# Fitting a minibinder to a MarR family regulator

A lone phenylalanine lies among the aliphatic, polar and basic side chains of a mostly helical site on this target, a MarR family DNA-binding transcriptional regulator from Planctomycetota. Every structure and binding effect described here is computed, not measured.

The target sequence is: MEPGRKNKLRILSGHDVPAEHRGHAALTTLIRIFGRMTARGGQLAKRHGLSLPQLEVLLCLNHGEGISQQDLAERLLLTKGNICVMVQKMEGTGLIERRSDPDDQRFHRLYMTPAGKQKLGEILPEHMAMTGRVLKGLTQAEQKTLHELLCRIDDTFNEDED

The starting 93-residue minibinder is: GSPHFLFPMIELNRILKEIYFLEDVSDDEEDKKELEKLEAEANNLFDRMYDAEIEGGSPEEKEKLIEELNEIRKKVKEASRRVFRKIRERRRR

Co-folded model of the target and the binder:
């Protein structure tokens, strides 16, 4: 054993994390997985001539068209200024359009154009295949257990809302 | 206690998404090159923070990683200001 290496002997690499650090390692690994999925999403978007933020806008509208620009900013965790620039660019390239709210012309709602819907339709099968490959190392039983465990963690955030 | 790098890594993910956004909306090639460099630095830092969390590191090593995050945050904010300034200038024409 070399002098001055005590910290390295307490922490094992990869899957052999000491019991007292397993919770932190699990949460940190979850964040790393999220970052890796984000990077793969960016590569997928690039192969189809989009940036990742543009793909995220199309995916968000696919779940519910007719939302406001402010609602989109909140869902994508973007500032009001950033979403404004993004929307203008995507309008200029013909992927989305704004329509006036028929009940209040001061409000605009966002929709995909036919070109935007076609572009997303080309991407979605590859996007679904990518997510399937990420989980392929787990059995169906393991996926069920993972989901149950993640739900129990997620429920912790509800305890503070009395 | 809280993990030393859990929240810094969450922030770094948000910084990376900001970089991707700025790369998309910028028309200036020098700004894009700077953002590509910042993207590489942020990805490298992300991996080193993960390794430090899993394999351990001295408090001094961990503090260095946080200082790098602070520098990347500062550089991305400066790049954002330049990109938006140039966008505003183009809109006035």
């Amino acid at each position: 054993m070399e002098p001055g290496r005590k910290n390295k002997l307490r922490i094992l690499s990869g899957h052999d994390v000491p019991a007292e650090h397993r919770g932190h390692a699990a949460l940190t690994t979850l964040i790393r997985i999220f970052g890796r999925m984000t990077a793969r999403g960016g590569q997928l978007a690039k192969r189809h001539g989009l940036s990742l933020p543009q793909l995220e806008v199309l995916l968000c509208l696919n779940h519910g068209e007719g939302i406001s620009q402010q609602d989109l900013a909140e869902r994508l965790l973007l500032t009001k200024g950033n979403i404004c620039v993004m929307v203008q660019k995507m309008e200029g390239t013909g992927l989305i359009e704004r329509r006036s709210d028929p009940d209040d012309q001061r409000f605009h709602r966002l929709y995909m154009t036919p070109a935007g819907k076609q572009k997303l339709g080309e991407i979605l099968p590859e996007h679904m295949a990518m997510t399937g490959r990420v989980l392929k190392g787990l059995t169906q039983a393991e996926q069920k257990t993972l989901h149950e465990l993640l739900c129990r963690i997620d429920d912790t955030f509800n305890e503070d809302e009395d | 206690g809280s993990p030393h790098f859990l929240f810094p890594m969450i922030e770094l993910n948000r910084i990376l998404k900001e970089i991707y956004f700025l790369e998309d909306v910028s028309d200036d090639e020098e700004d894009k090159k700077e953002l590509e460099k910042l993207e590489a630095e942020a990805n490298n830092l992300f991996d080193r923070m993960y390794d430090a969390e899993i394999e351990g590191g001295s408090p001094e090593e961990k503090e260095k990683l946080i200082e790098e995050l602070n520098e990347i945050r500062k550089k991305v904010k400066e790049a954002s200001r330049r990109v938006f300034r140039k966008i505003r200038e183009r809109r006035r024409r």

The binder's first helix runs from target L27 and I31 to target Q54 and K89. Its second helix covers target T28, T29 and R32, and its third reaches target N82, V85 and Q88. Each trial makes substitutions in the parent sequence, the best binder design up to that point.

## The amino terminus and the contacts with target Q54 and R32

Is S to E at position 2 bad news for binding? No, it is predicted to be neither good nor bad. Neither residue makes a lasting target contact from this terminal loop, so the added charge has no evident partner.

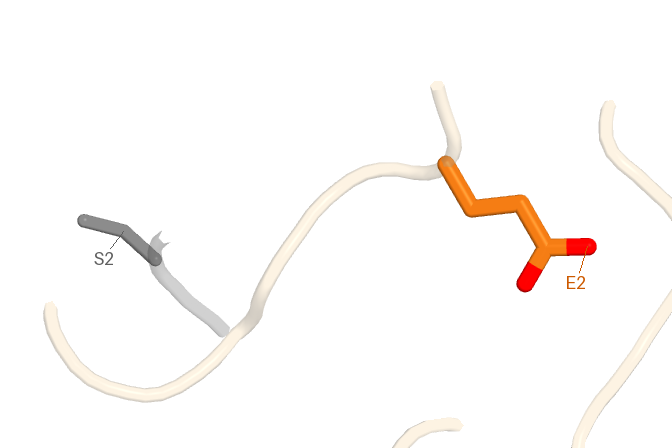
S to E at position 2, with the old binder laid onto the new pose and no target residue near enough to draw; close-ups show old side chains in gray, new ones in orange and target residues in blue. Dashes in these pictures mark polar contacts in a single prediction; the text goes by what most predictions agree on, which may be fewer bonds.

Does D to Y at position 24 improve, impair or maintain binding? It is expected to maintain it. On the first helix, binder D24 hydrogen-bonds to target S51 and Q54 and forms a salt bridge with target K89. Tyrosine gives up the S51 bond and the bridge but adds packing against target P53 and M90, while binder D27 takes over the pairing with K89. These changes may cancel.

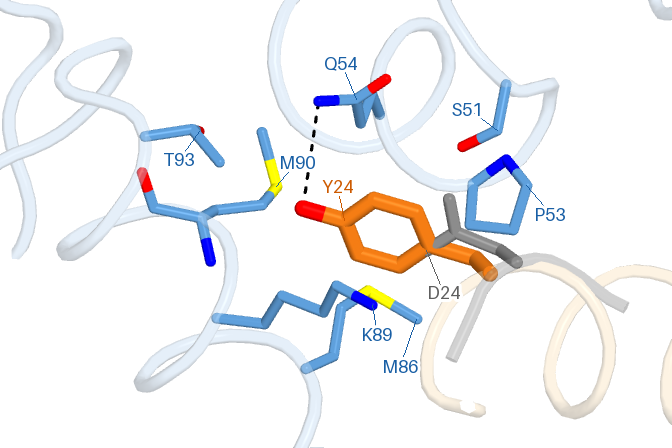
D to Y at position 24, with target S51, P53, Q54, K89 and M90.

Does F to R at position 46 give a stronger binder than the parent sequence, or a weaker one? Neither; it is predicted to bind equivalently. This second-helix side chain moves from target I31 and R32 to target G35 and R36. Arginine's long hydrocarbon stem may replace some of the ring's packing.

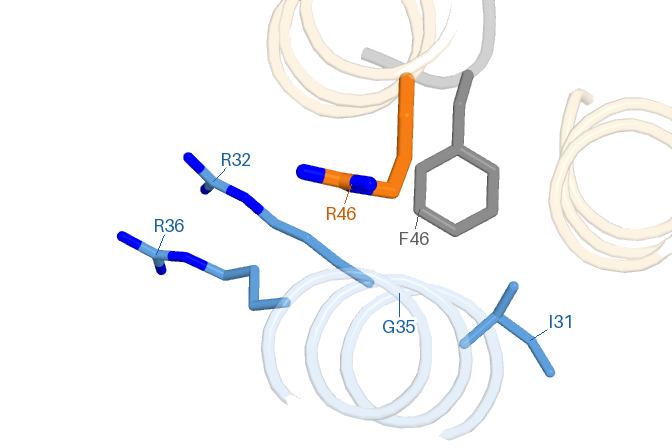
F to R at position 46, with target I31, R32, G35 and R36.

Do I to L at position 10, D to E at position 24 and F to L at position 46 represent an improvement? No, predicted binding is neither better nor worse. Binder L10 still meets target I31, and binder E24 keeps the hydrogen bonds to target S51 and Q54 but loses the salt bridge. Binder L46 only grazes target G35, suggesting that the ring is dispensable. The starting design remains the parent sequence.

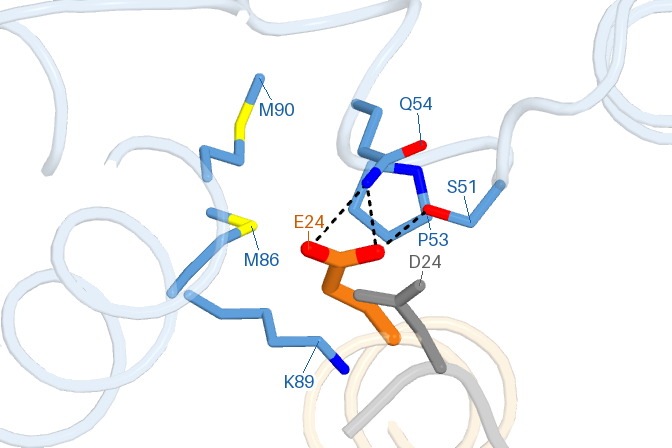
D to E at position 24, with target S51, P53, Q54 and K89.

## The helix ends and neighboring loops

Do D to S at position 24, S to A at position 26 and I to M at position 54 damage the interface? No, they are predicted to benefit binding, and all three enter the parent sequence. Binder S24 retains packing and a backbone hydrogen bond with target Q54. In the loop, binder A26 brushes target K89, which now pairs with binder D27. The long, flexible binder M54 reaches target T28 as well as A25, while binder E53 leaves T28. No one substitution can be given the credit.

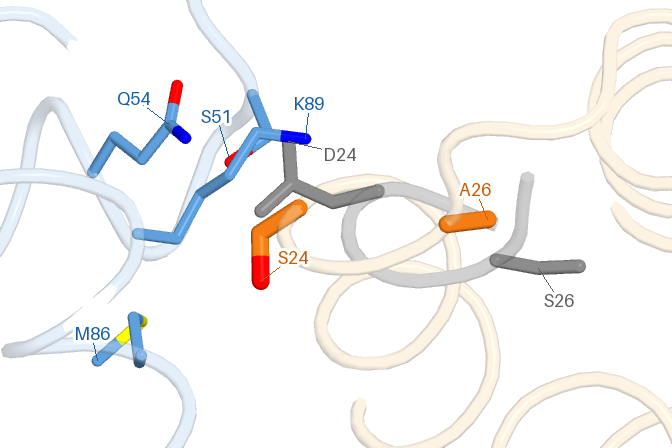
D to S at position 24 and S to A at position 26, with target S51, Q54, M86 and K89.

Is P to S at position 3 bad news? No, the prediction is neutral. Proline only skims target H24 from the terminal loop, and serine has no persistent contact, so there seems little to lose.

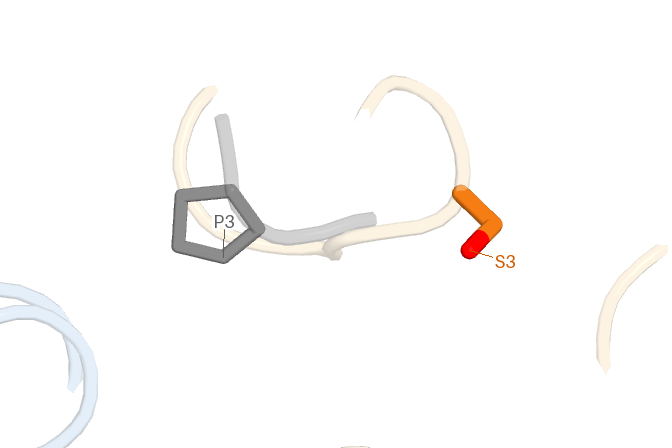
P to S at position 3, with the old binder laid onto the new pose and no target residue near enough to draw.

Do A to K at position 26, M to L at position 54 and E to D at position 55 improve, impair or maintain binding? They are expected to impair it. Binder K26 gains a backbone hydrogen bond to target K89, and binder D55 stays marginal. Binder L54 loses methionine's packing against target A25 and T28, a plausible cause that this trial does not isolate.

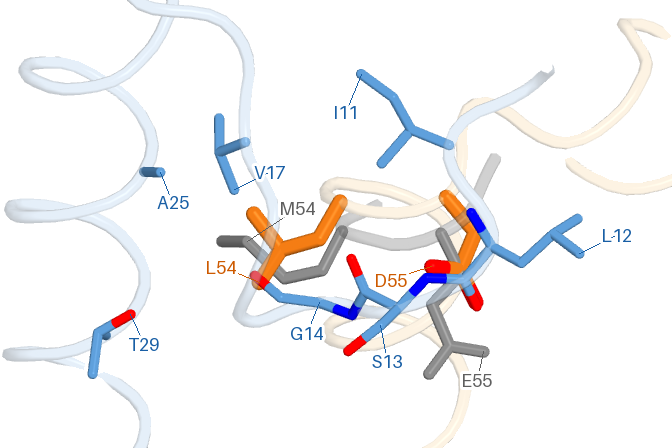
M to L at position 54 and E to D at position 55, with target I11, L12, S13, G14 and A25.

## Along the binder's first helix

Does Y to R at position 20 make a stronger binder or a weaker one? A stronger one, by prediction, and R20 joins the parent sequence. Arginine keeps tyrosine's packing against target L52 and P53, though not T38. Nearby, binder K17 gains a hydrogen bond to the backbone of target L77, and binder S24 gains one to target S51. The benefit may come from how the surrounding helix settles.

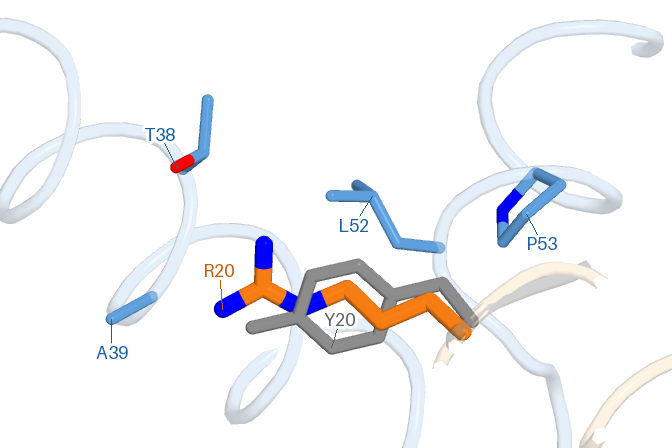
Y to R at position 20, with target T38, A39, L52 and P53.

Are S to G at position 24, V to L at position 25 and E to R at position 36 an improvement? No, computed binding is about the same. Binder G24 keeps the backbone hydrogen bond to target Q54, which needs no side chain. Binder L25 stays against target V85 and trades M86 for K89. Reversing the charge at binder position 36 removes a salt bridge to target K46, with no evident net cost.

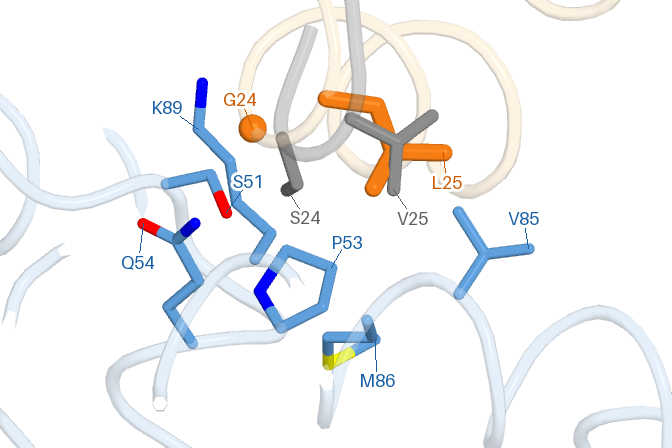
S to G at position 24 and V to L at position 25, with target S51, Q54, V85, M86 and K89.

Does N to L at position 13 damage the interface? No, it is predicted to benefit binding, and L13 is carried forward. Both residues lie against target F34, the site's phenylalanine. Leucine offers that ring a nonpolar surface in place of an amide that is costly to strip of water, which probably explains the gain. Binder M9 also picks up target I31.

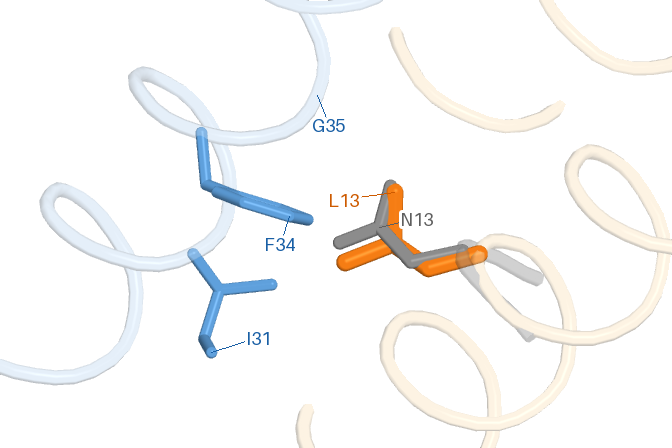
N to L at position 13, with target I31, F34 and G35.

## Around target T28, R32 and N82, and out to the rim

Are L to Q at position 6, S to L at position 24 and Y to D at position 50 bad news? Yes, very bad news for predicted binding. Binder Q6 leaves target L27 and hydrogen-bonds to T28, while binder L24 loses the bonds to target S51 and Q54. Binder D50 forms a salt bridge with target R32 but gives up tyrosine's packing against T28 and T29 and its bond to T29. The new contacts apparently cannot repay the combined losses.

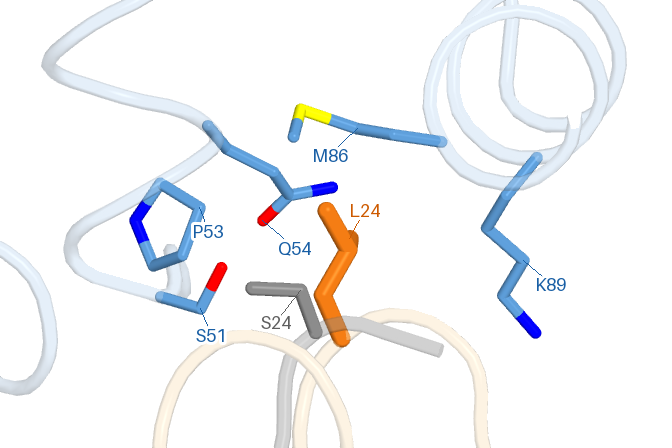
S to L at position 24, with target S51, Q54, M86 and K89.

Do K to Q at position 17, F to S at position 21 and Y to S at position 50 improve, impair or maintain binding? They are expected to impair it. Binder Q17 still bonds to the backbone of target L76. However, binder S21 loses the ring's packing against target N82 and M86, and binder S50 holds only target R32. Removing two aromatic surfaces is the likely cost, though their shares are unknown.

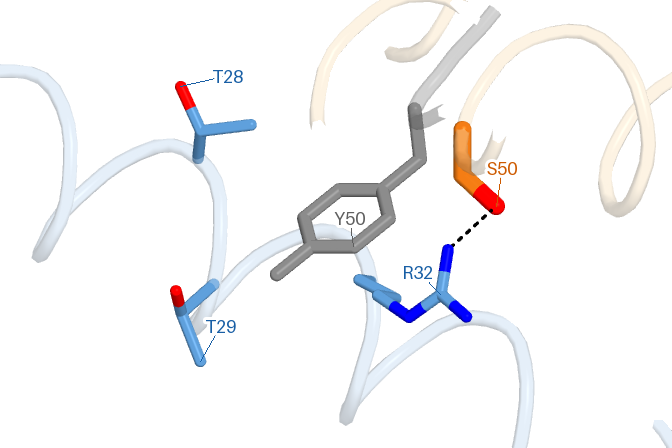
Y to S at position 50, with target T28, T29 and R32.

In the current parent sequence, does S to E at position 2 give a stronger binder or a weaker one? Neither; modelled binding is equivalent. As before, neither side chain settles against the target.

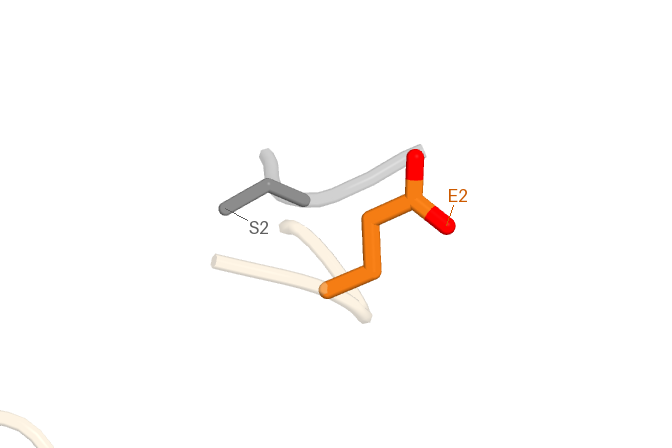
S to E at position 2, with no target residue near enough to draw.

Is D to E at position 47 an improvement? No, predicted binding is neither better nor worse. Both acids reach from the second helix to form a salt bridge with target R32, whose flexibility probably accommodates the extra methylene.

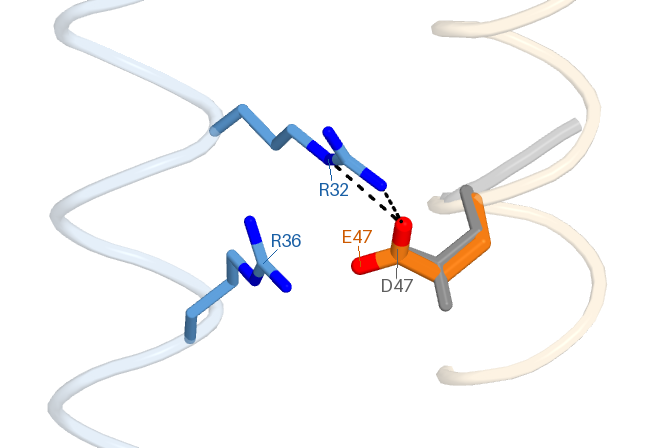
D to E at position 47, with target R32 and R36.

Do E to K at position 30, F to L at position 46 and E to A at position 53 damage the interface? No, binding is expected to hold. Binder position 30 has no stable target contact either way. Binder L46 sheds most of the packing against target I31, R32 and G35, and binder A53 loses a hydrogen bond to target H24. These second-helix contacts appear to contribute little.

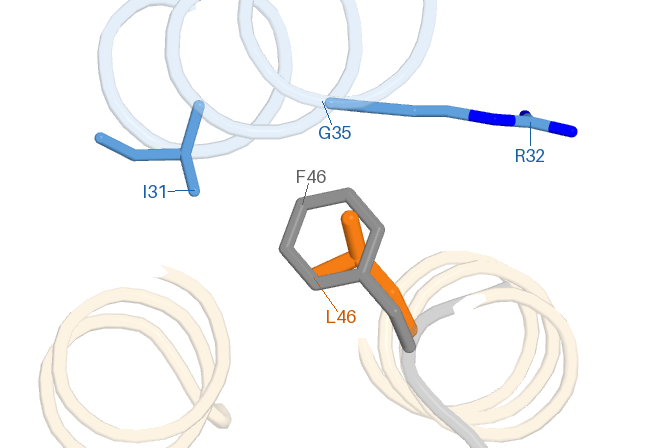
F to L at position 46, with target I31, R32 and G35.

Is S to Y at position 80 bad news? No, it is predicted to be neither good nor bad. Where serine has no regular contact, tyrosine reaches from the third helix to hydrogen-bond with target N82. The new bond may merely replace one with water, and S80 stays in the parent sequence.

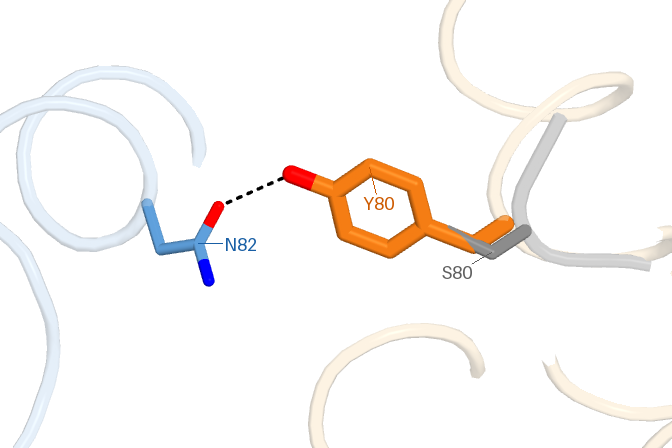
S to Y at position 80, with target N82.

Do M to S at position 9, F to L at position 21 and E to Q at position 55 improve, impair or maintain binding? They are predicted to impair it. Binder M9 spans target T28, I31 and R32, whereas serine scarcely reaches I31. Binder L21 keeps target N82 but loses M86, and binder position 55 remains peripheral. Thinner packing along the first helix is a reasonable explanation.

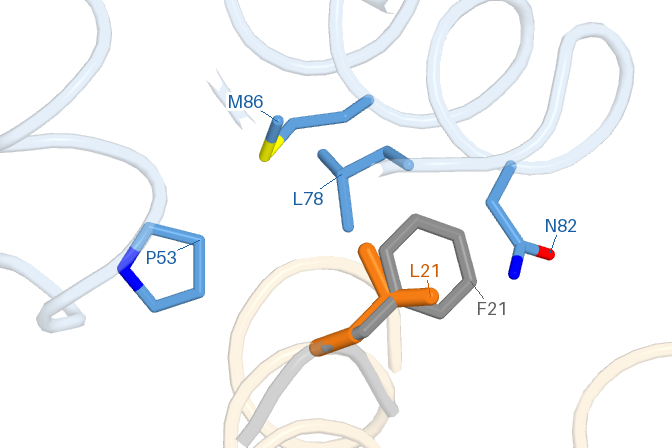
F to L at position 21, with target P53, L78, N82 and M86.

Do R to V at position 20, Y to W at position 50 and D to N at position 51 give a stronger binder or a weaker one? A far weaker one, by prediction. Binder V20 keeps target P53 but loses L52 and the hydrogen bond that arginine makes to T38 in this parent sequence. Binder W50 covers the same residues as tyrosine without bonding to target T29, and binder N51 loses a faint contact with target R32. Either missing hydrogen bond could matter, as could the changes in size.

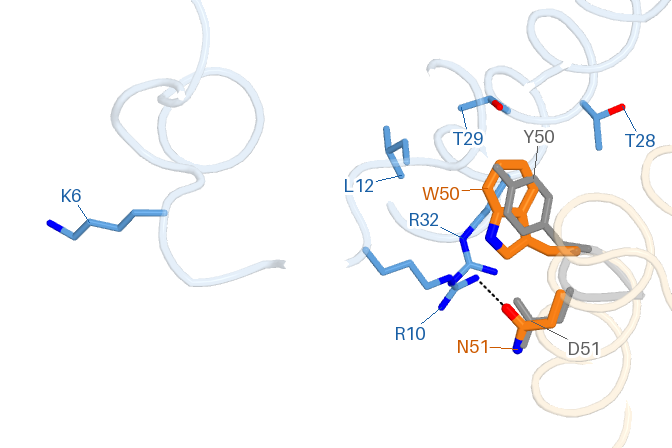
Y to W at position 50 and D to N at position 51, with target T28, T29 and R32.

## The whole interface

The best design carries N to L at position 13, Y to R at position 20, D to S at position 24, S to A at position 26 and I to M at position 54. It is predicted to bind far better than the starting design, and its interface is modelled with confidence.

Its sequence is: GSPHFLFPMIELLRILKEIRFLESVADDEEDKKELEKLEAEANNLFDRMYDAEMEGGSPEEKEKLIEELNEIRKKVKEASRRVFRKIRERRRR

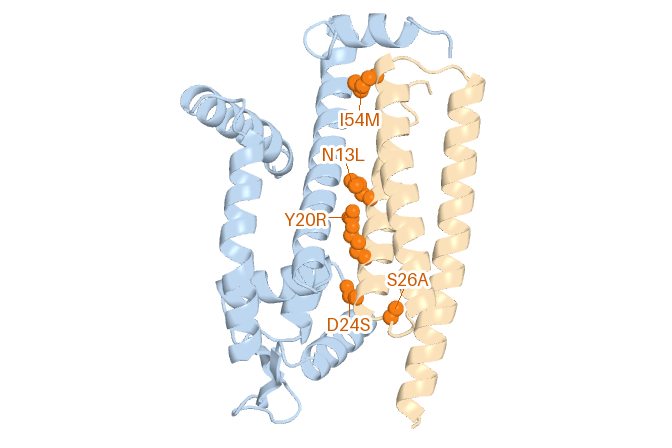
The final complex, with the target in pale blue, the binder in pale orange and side chains that differ from the start as orange spheres.

On the binder's first helix, the predictions favor nonpolar L13 against target F34, and the long, hydrogen-bonding R20 beside target T38, L52 and P53. Each is supported by a single substitution. Grouped substitutions suggest, less directly, keeping binder M9 across target T28, I31 and R32, aromatic F21 against target N82 and M86, Y50 packed against and bonded to target T29, and flexible M54 over target A25 and T28.

Binder positions 2, 3, 24 and 46 tolerate varied side chains, and either acid serves at position 47. The predictions disfavor combinations that shrink binder M9, R20 or F21 or replace Y50 or M54, even when a new hydrogen bond or salt bridge appears in exchange.